Antibody Fv designs against an HTH arsR-type domain-containing protein

The target, an HTH arsR-type domain-containing protein: MENDYKALTNSAELLKVLAHPVRLCIVRGLLDNGGCNVTFMQNCLDMPQSTISQHLQKLRSVGIIEGERNGLEINYRVVNNKVEKIIKALEI

The starting Fv, numbered sequentially along each chain: VH: QVQLVQSGAEVKKPGASVKVSCKAFGYTFTSSFIHWVRQAPGQGLEWVGWIKAKSGKTNYAQKFQGRVTMTRDTSISTAYMELSRLRSDDTAVYYCARRPRLKMNLDIWGQGTMVTVSS VL: DIQMTQSPSSVSASVGDRVTIACRASESIFKNFNWYQQRPGKAPQLLIYAASKLQSGVPSRFSGSGSGTDFTLTINSLQPEDFATYYCQQGYRDPTTFGGGTKLEIK

Predicted structure:
Amino acid sequence: MENDYKALTNSAELLKVLAHPVRLCIVRGLLDNGGCNVTFMQNCLDMPQSTISQHLQKLRSVGIIEGERNGLEINYRVVNNKVEKIIKALEI
Amino acid sequence: QVQLVQSGAEVKKPGASVKVSCKAFGYTFTSSFIHWVRQAPGQGLEWVGWIKAKSGKTNYAQKFQGRVTMTRDTSISTAYMELSRLRSDDTAVYYCARRPRLKMNLDIWGQGTMVTVSS
Amino acid sequence: DIQMTQSPSSVSASVGDRVTIACRASESIFKNFNWYQQRPGKAPQLLIYAASKLQSGVPSRFSGSGSGTDFTLTINSLQPEDFATYYCQQGYRDPTTFGGGTKLEIK
Repeated sequence: MENDYKALTNSAELLKVLAHPVRLCIVRGLLDNGGCNVTFMQNCLDMPQSTISQHLQKLRSVGIIEGERNGLEINYRVVNNKVEKIIKALEI
Repeated sequence: QVQLVQSGAEVKKPGASVKVSCKAFGYTFTSSFIHWVRQAPGQGLEWVGWIKAKSGKTNYAQKFQGRVTMTRDTSISTAYMELSRLRSDDTAVYYCARRPRLKMNLDIWGQGTMVTVSS
Repeated sequence: DIQMTQSPSSVSASVGDRVTIACRASESIFKNFNWYQQRPGKAPQLLIYAASKLQSGVPSRFSGSGSGTDFTLTINSLQPEDFATYYCQQGYRDPTTFGGGTKLEIK
């Protein structure tokens, strides 16, 4: 039970980070496109780069996404299989 | 059903302008970009630019900068492309295509509008 | 600008054959890569997006693979309706760019 409680805490934190329209939009876009860079997200979301970076940091902090450097750009992708299943279940 | 319907074929003389319309059906127009892509007879696909349906923000290929204007009217779900100072090498089929806001692909294409520029 | 180099420019094949078409990007585009089919006299249609994902309604005999710079389209068991020109496209960065096309002719 104690180990199950700690695992539930991690899962709850993951869901808490996903419970935001902007972060859901980012995650769906990354899944649909096999990754993307910040310029694509800015065009998608009509948001400043600093705001996009804050959302990306939150998603990264719980292991939903990773960045890969490509020169002066970073390409982000979803790396959590559970998140992919969650997005599919939401039918968004 | 989701579709894009374009205005009819145009025949123009060099130096004239043409304005092609692209009306969207069956989806939320403001949730997308409309790209314009042209194809000269027997040739491949050439990107002209895009317009973001919600904001009207545009991005044009450098080759067309200064000659192309893209607009839209959200009240009738219609995008427009106007190309000025036409020359014979502008003869092509002009396609509009939807890019859903969250995607990098062009998933719905209009039927194309033939623009012929002849002296 | 990211250049997309498509090969071959044309291929002749018979119904039932396996056909492979290649496309190479001049720099890494990760998986931000799409395939389109254009039948004679028709507008292009999205076939595969994100390098390997089939668009809704596309037959399973079509498959795509690749990441980075090298991508392939494979058609298993070629059908008469597959007679068309195929274009690759990168969606990674503006200006979005297309390959030169591969015309598939049926013998």

All structures and outcomes described here are computed predictions that no measurement has verified.

1. Would heavy-chain N105W hurt the binder's grip on the target? No, it is predicted to improve it. In CDR-H3, the asparagine makes no lasting target contact, whereas tryptophan rests against target D32 and N33, plausibly adding useful contact surface. Heavy-chain K103 also gains a salt bridge to target D32, and the light-chain S28 backbone bonds to target N70, though light-chain A50 leaves target N33. This design becomes the current lead.

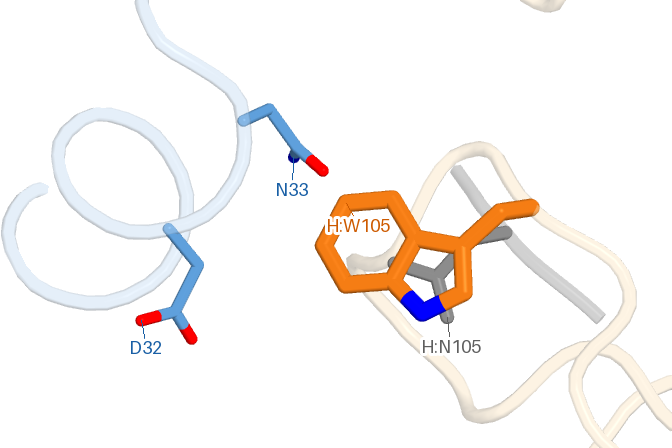
Heavy-chain N105W beside target D32 and N33, with the old side chain gray, the new one orange and target residues blue. Throughout, dashed lines are the polar contacts of just the one model drawn; the discussion ignores those that don't recur across predictions.

2. Rate light-chain Y92P: helps, hurts, or neutral? It hurts predicted binding. This CDR-L3 tyrosine hydrogen-bonds to target N70 and, through its backbone, to target N37. Proline only grazes target N37 and F40, and heavy-chain W50 loses contact with target N43. Proline has neither a hydroxyl nor a backbone NH, which may explain the lost bonds. The current lead keeps tyrosine.

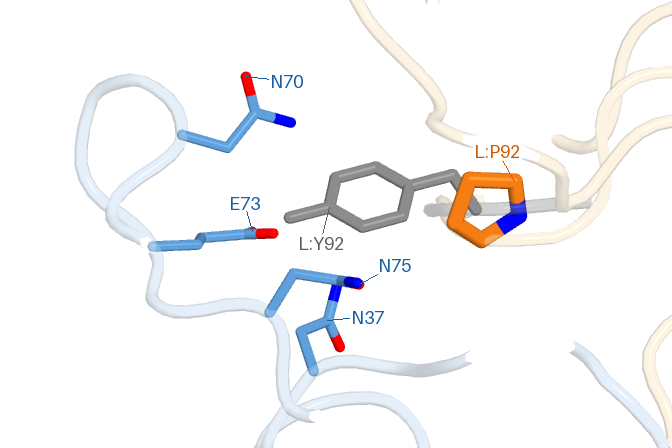
Light-chain Y92P with target N37, N70, E73 and N75.

3. Is it true that light-chain Y92T would leave binding unaffected? No, binding is expected to drop. Threonine only brushes target N37, and the hydrogen bonds to target N37 and N70 disappear. It has a hydroxyl, but probably on too short a side chain to reach where tyrosine does. The swap is dropped.

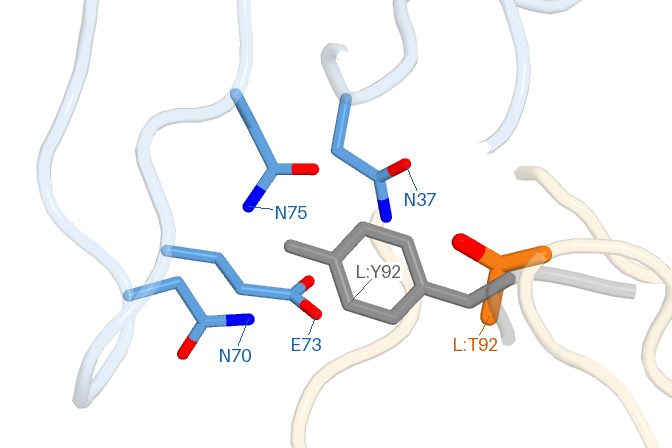
Light-chain Y92T with target N37, N70, E73 and N75.

4. Is binding lower or higher after light-chain K31S? Neither; it is predicted to be essentially the same. Lysine and serine both make only glancing contact with target N33, so this CDR-L1 side chain seems to contribute little. Light-chain N32 gains a hydrogen bond to the target G35 backbone without evident benefit. The current lead stands.

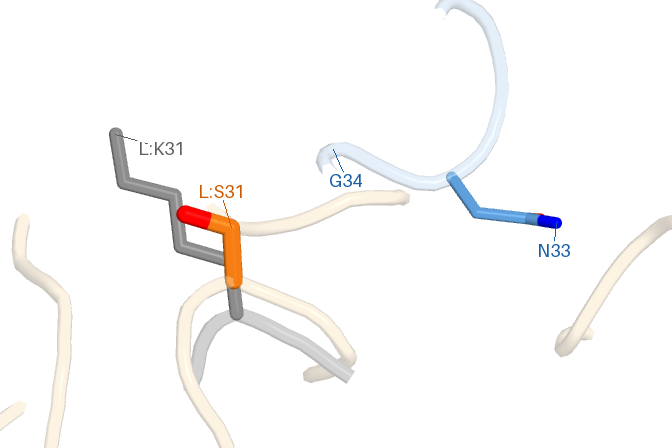
Light-chain K31S with target N33 and G34.

5. Does the binder bind better with heavy-chain K103P? No, modelled binding is worse. This CDR-H3 position trades a salt bridge with target D32 for packing against target G29, D32 and N33. Heavy-chain R101 now pairs with target D32 but also lies against the like-charged target R28. Heavy-chain L102 and M104 lose their backbone hydrogen bonds to target N33, and the leucine leaves target L45, suggesting that proline distorts the loop. Lysine stays.

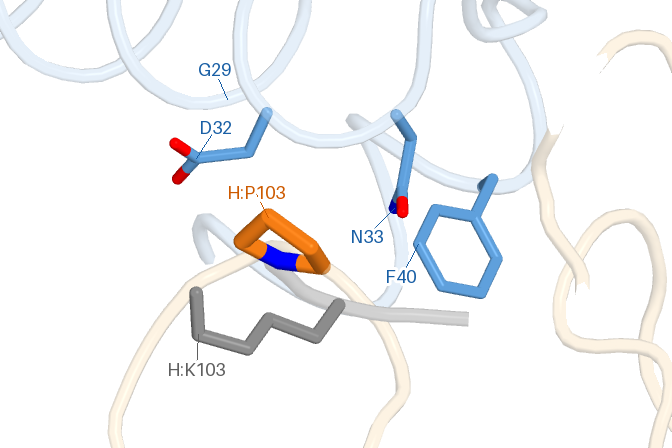
Heavy-chain K103P with target G29, D32, N33 and F40.

6. Would light-chain Y92L hurt the binder's grip? Yes, it is predicted to weaken binding greatly. Tyrosine bonds to target N37 and N70, but the leucine design cannot be placed reliably on the target, so there are no new contacts to interpret. A purely nonpolar side chain may suit this polar patch poorly, though the size of the loss is unexplained. The swap is dropped.

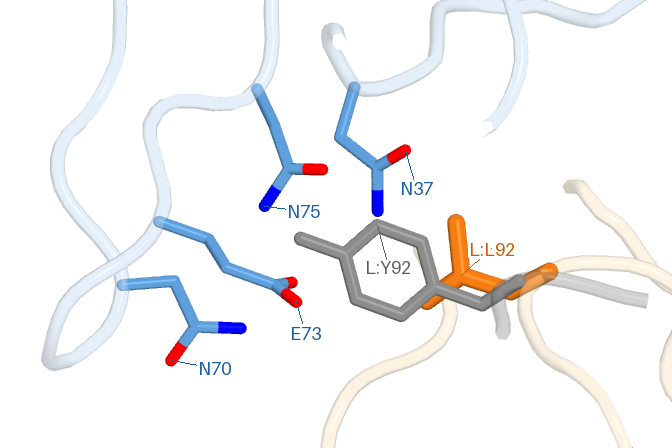
Light-chain Y92L with target N37, N70, E73 and N75.

7. Rate heavy-chain R99I: helps, hurts, or neutral? It hurts computed binding. Arginine only skims target F40 and C44, and isoleucine makes no lasting contact. So small a change hardly explains the result; perhaps arginine supports the shape of CDR-H3 from near its base. The current lead keeps it.

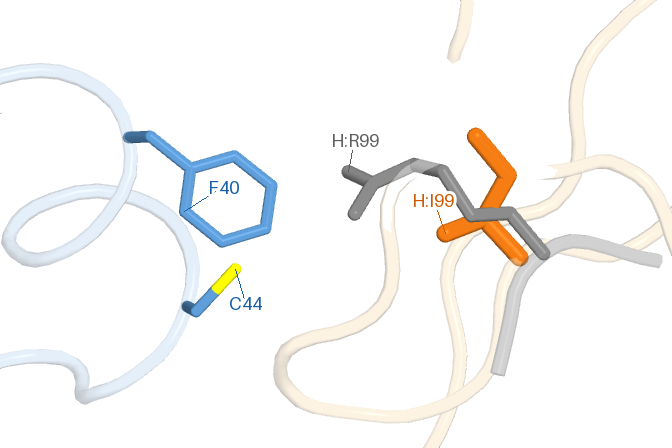
Heavy-chain R99I with target F40 and C44.

8. Is it true that heavy-chain W105L would leave binding unaffected? No, predicted binding drops. Tryptophan lies against target D32 and N33, while leucine keeps neither contact. Heavy-chain K103 gains packing against target D32, but light-chain S28 loses its backbone bond to target N70. Hydrophobic character alone apparently cannot replace the broad ring, and tryptophan stays.

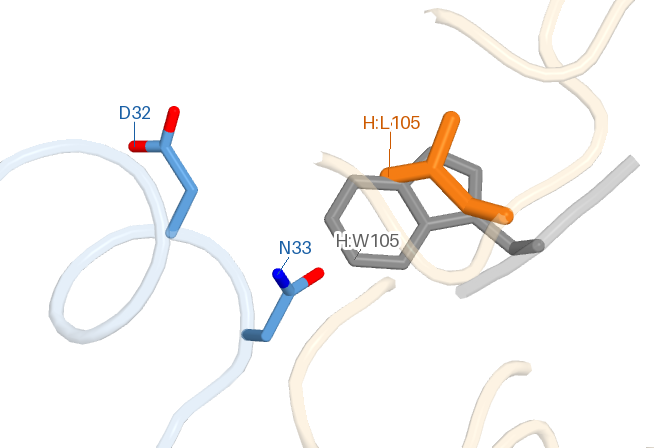
Heavy-chain W105L with target D32 and N33.

9. Is binding lower or higher after heavy-chain F33P? Neither; modelled binding is about the same. Proline gives up this CDR-H1 ring's contacts with target N43 and C44, and heavy-chain W50 and K57 also let go of target N43. Gains elsewhere may compensate: light-chain N32 bonds to the target G35 backbone, and light-chain A50 meets target N33. The current lead is unchanged.

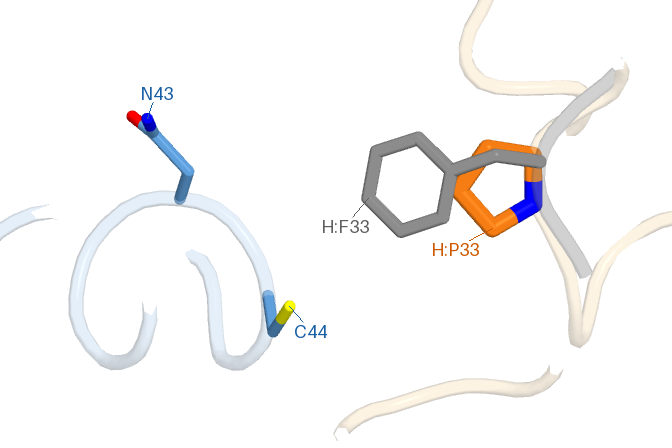
Heavy-chain F33P with target N43 and C44.

10. Does the binder bind better with heavy-chain L102P? No, it is expected to bind worse. Leucine reaches from CDR-H3 into a hydrophobic patch formed by target C25, C44 and L45. Proline touches target G29 and C44 but misses the other two. The backbone hydrogen bond to target N33 survives, so poorer filling of the patch is the likely cause. The swap is dropped.

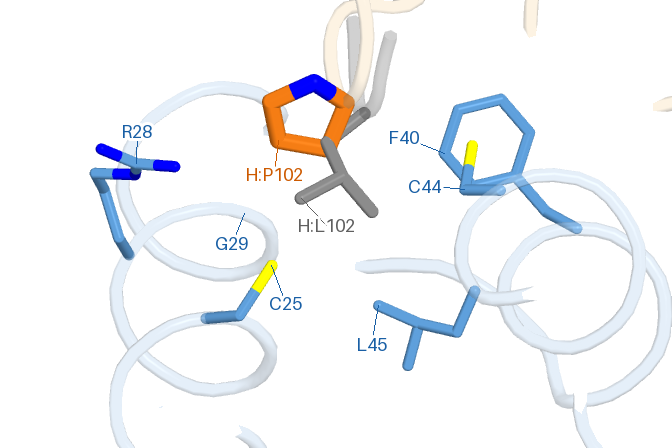
Heavy-chain L102P with target C25, R28, G29, F40, C44 and L45.

11. Would light-chain Y92H hurt the binder's grip? Yes, it weakens predicted binding. Histidine hydrogen-bonds to target E73 but loses tyrosine's bonds to target N37 and N70. The salt bridge from heavy-chain K103 to target D32 also goes. Even a polar ring seems unable to match tyrosine's reach and geometry, so the current lead stands.

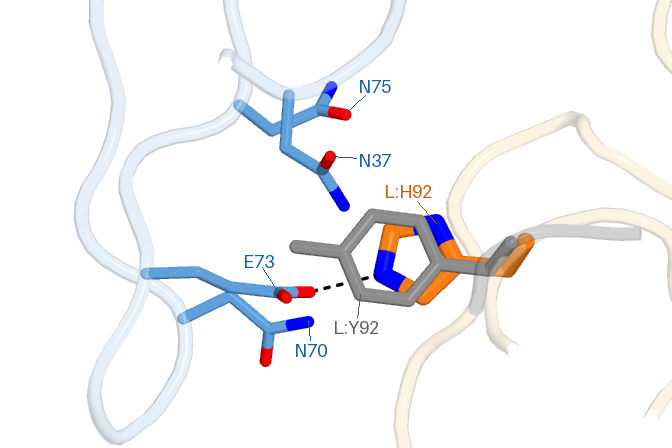
Light-chain Y92H with target N37, N70, E73 and N75.

12. Rate heavy-chain L102M: helps, hurts, or neutral? It helps predicted binding. Methionine keeps leucine's packing against target C25, C44 and L45 and its backbone bond to target N33. The unchanged partners do not explain the gain, but a longer, flexible side chain may fit them more closely. The improvement comes even though heavy-chain K103 loses its salt bridge to target D32. This design becomes the current lead.

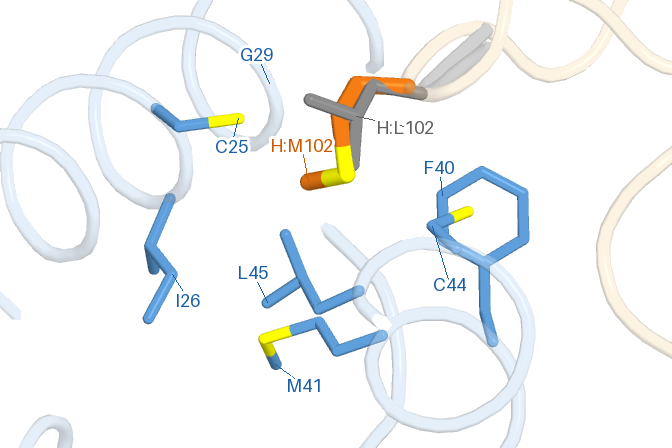
Heavy-chain L102M with target C25, I26, G29, F40, M41, C44 and L45.

13. Is it true that heavy-chain K54S would leave binding unaffected? Yes, computed binding is essentially unaffected. Both residues sit in CDR-H2 at the very edge of contact with target D46. Lysine forms no salt bridge there, which is probably why its charge can be spared. The swap is not carried forward.

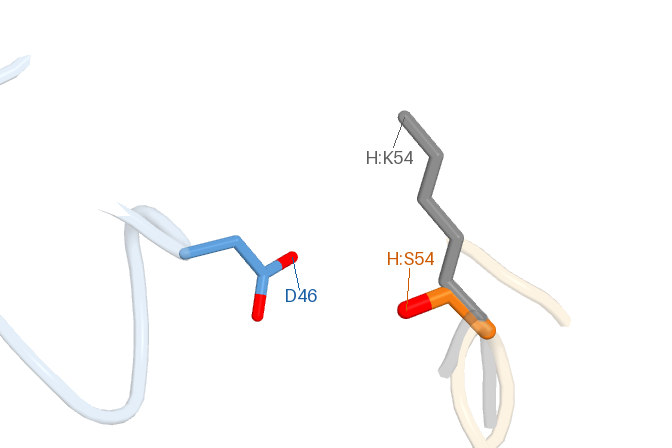
Heavy-chain K54S with target D46.

14. Is binding lower or higher after heavy-chain R101N? It is predicted to be higher. In the current lead, this CDR-H3 arginine simply leans on target C44. Asparagine keeps that contact and adds a hydrogen bond to the same residue's backbone. Arginine makes such a bond in the starting design, so the short amide may just hold it more consistently. This design becomes the current lead.

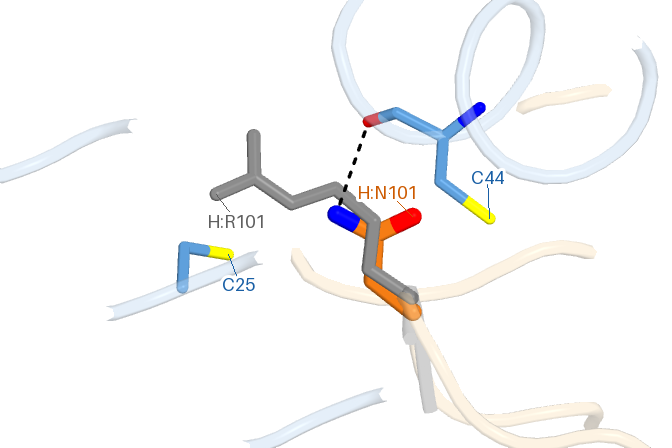
Heavy-chain R101N with target C25 and C44.

15. Does the binder bind better with light-chain I29V? No, predicted binding is about the same. Neither residue makes lasting contact with the target, and the slightly smaller valine probably supports CDR-L1 much as isoleucine does. The current lead keeps isoleucine.

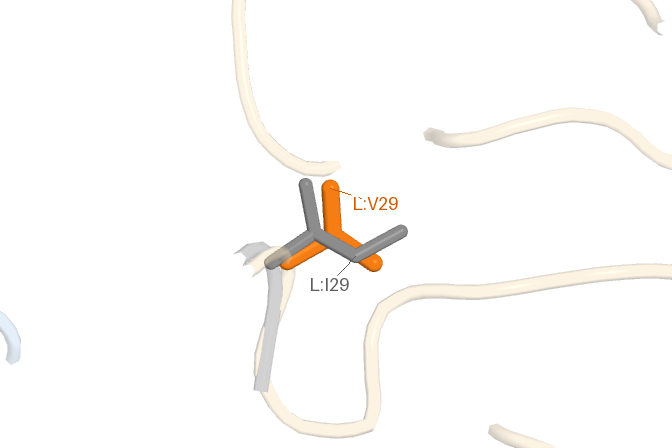
Light-chain I29V, with no target residue close enough to draw.

16. Would heavy-chain W105D hurt the binder's grip? No, binding is expected to hold steady. Aspartate loses the ring's contacts with target D32 and N33, and light-chain K53 loses its bond to the target D32 backbone. However, heavy-chain M102 reaches target G29, light-chain N32 bonds to the target N33 backbone, and light-chain Y92 recovers a backbone bond to target N37 that the current lead lacks. These gains may offset the loss, making the ring dispensable in this setting. With no net benefit, tryptophan stays.

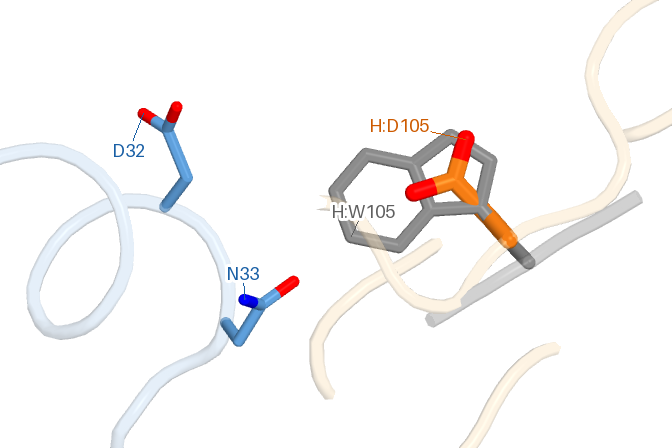
Heavy-chain W105D with target D32 and N33.

17. Rate light-chain R93K: helps, hurts, or neutral? It is predicted to be neutral. This CDR-L3 arginine forms a salt bridge with target E73, while lysine merely grazes target N37. The specific pairing seems to matter little, at least while the positive charge remains. The current lead stands.

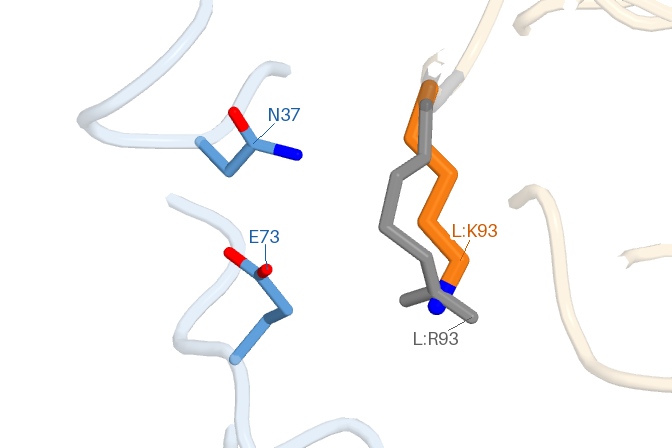
Light-chain R93K with target N37 and E73.

18. Is it true that light-chain G91A would leave binding unaffected? No, modelled binding rises. Neither residue makes lasting target contact, so the effect appears indirect. Light-chain N32 gains a hydrogen bond to the target N33 backbone, and light-chain Y92 regains its backbone bond to target N37. Alanine is less flexible than glycine and may steady CDR-L3 in a shape that favors these bonds. This design becomes the current lead.

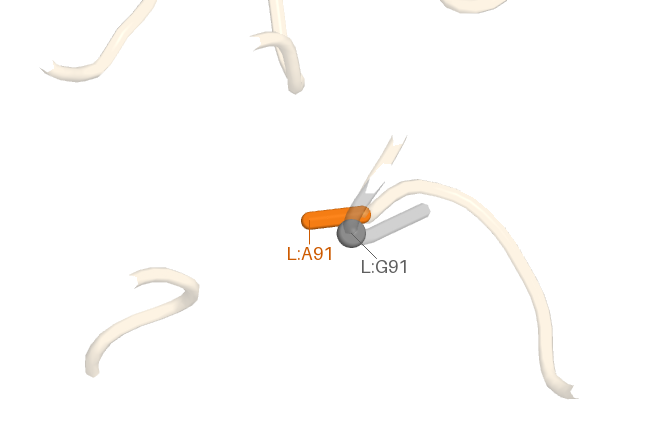
Light-chain G91A, with no target residue close enough to draw.

The best design overall carries heavy-chain R101N, L102M and N105W with light-chain G91A, and it is predicted to bind far better than the start.

Its sequence: VH: QVQLVQSGAEVKKPGASVKVSCKAFGYTFTSSFIHWVRQAPGQGLEWVGWIKAKSGKTNYAQKFQGRVTMTRDTSISTAYMELSRLRSDDTAVYYCARRPNMKMWLDIWGQGTMVTVSS VL: DIQMTQSPSSVSASVGDRVTIACRASESIFKNFNWYQQRPGKAPQLLIYAASKLQSGVPSRFSGSGSGTDFTLTINSLQPEDFATYYCQQAYRDPTTFGGGTKLEIK

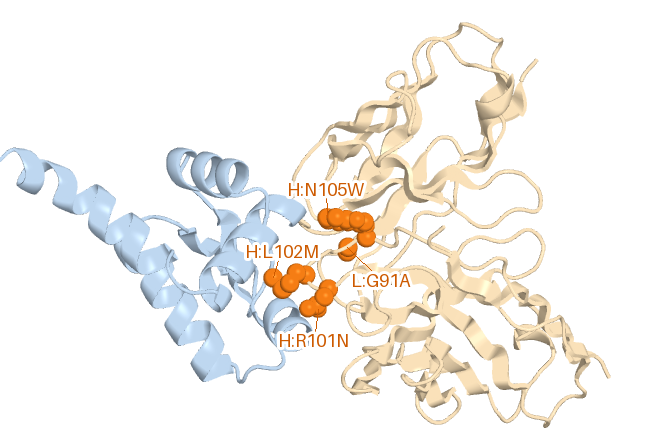
The whole final complex, with the target pale blue, the binder pale orange and the side chains that differ from the start as orange spheres.

The predictions favor a CDR-H3 that combines close packing with backbone hydrogen bonds. Heavy-chain 101 suits a short amide that bonds to target C44, and heavy-chain 102 a long, flexible hydrophobic side chain against target C25, C44 and L45. The backbones of heavy-chain 102 and 104 hold target N33. At heavy-chain 105, tryptophan covers target D32 and N33 and is favored over asparagine or leucine, although aspartate does about as well in a later design.

On the light chain, the predictions favor tyrosine at 92, facing the polar target residues N37, N70, E73 and N75, with alanine beside it at 91. Light-chain F30 against target E68, N70 and N75, and heavy-chain K52 paired with target D46, also form part of the interface, though no swap tests them. Light-chain 29, 31 and 93 and heavy-chain 33 and 54 each tolerate the one swap tried.

The predictions argue against proline at heavy-chain 102 or 103, isoleucine at heavy-chain 99, and every tested replacement for light-chain Y92, above all leucine.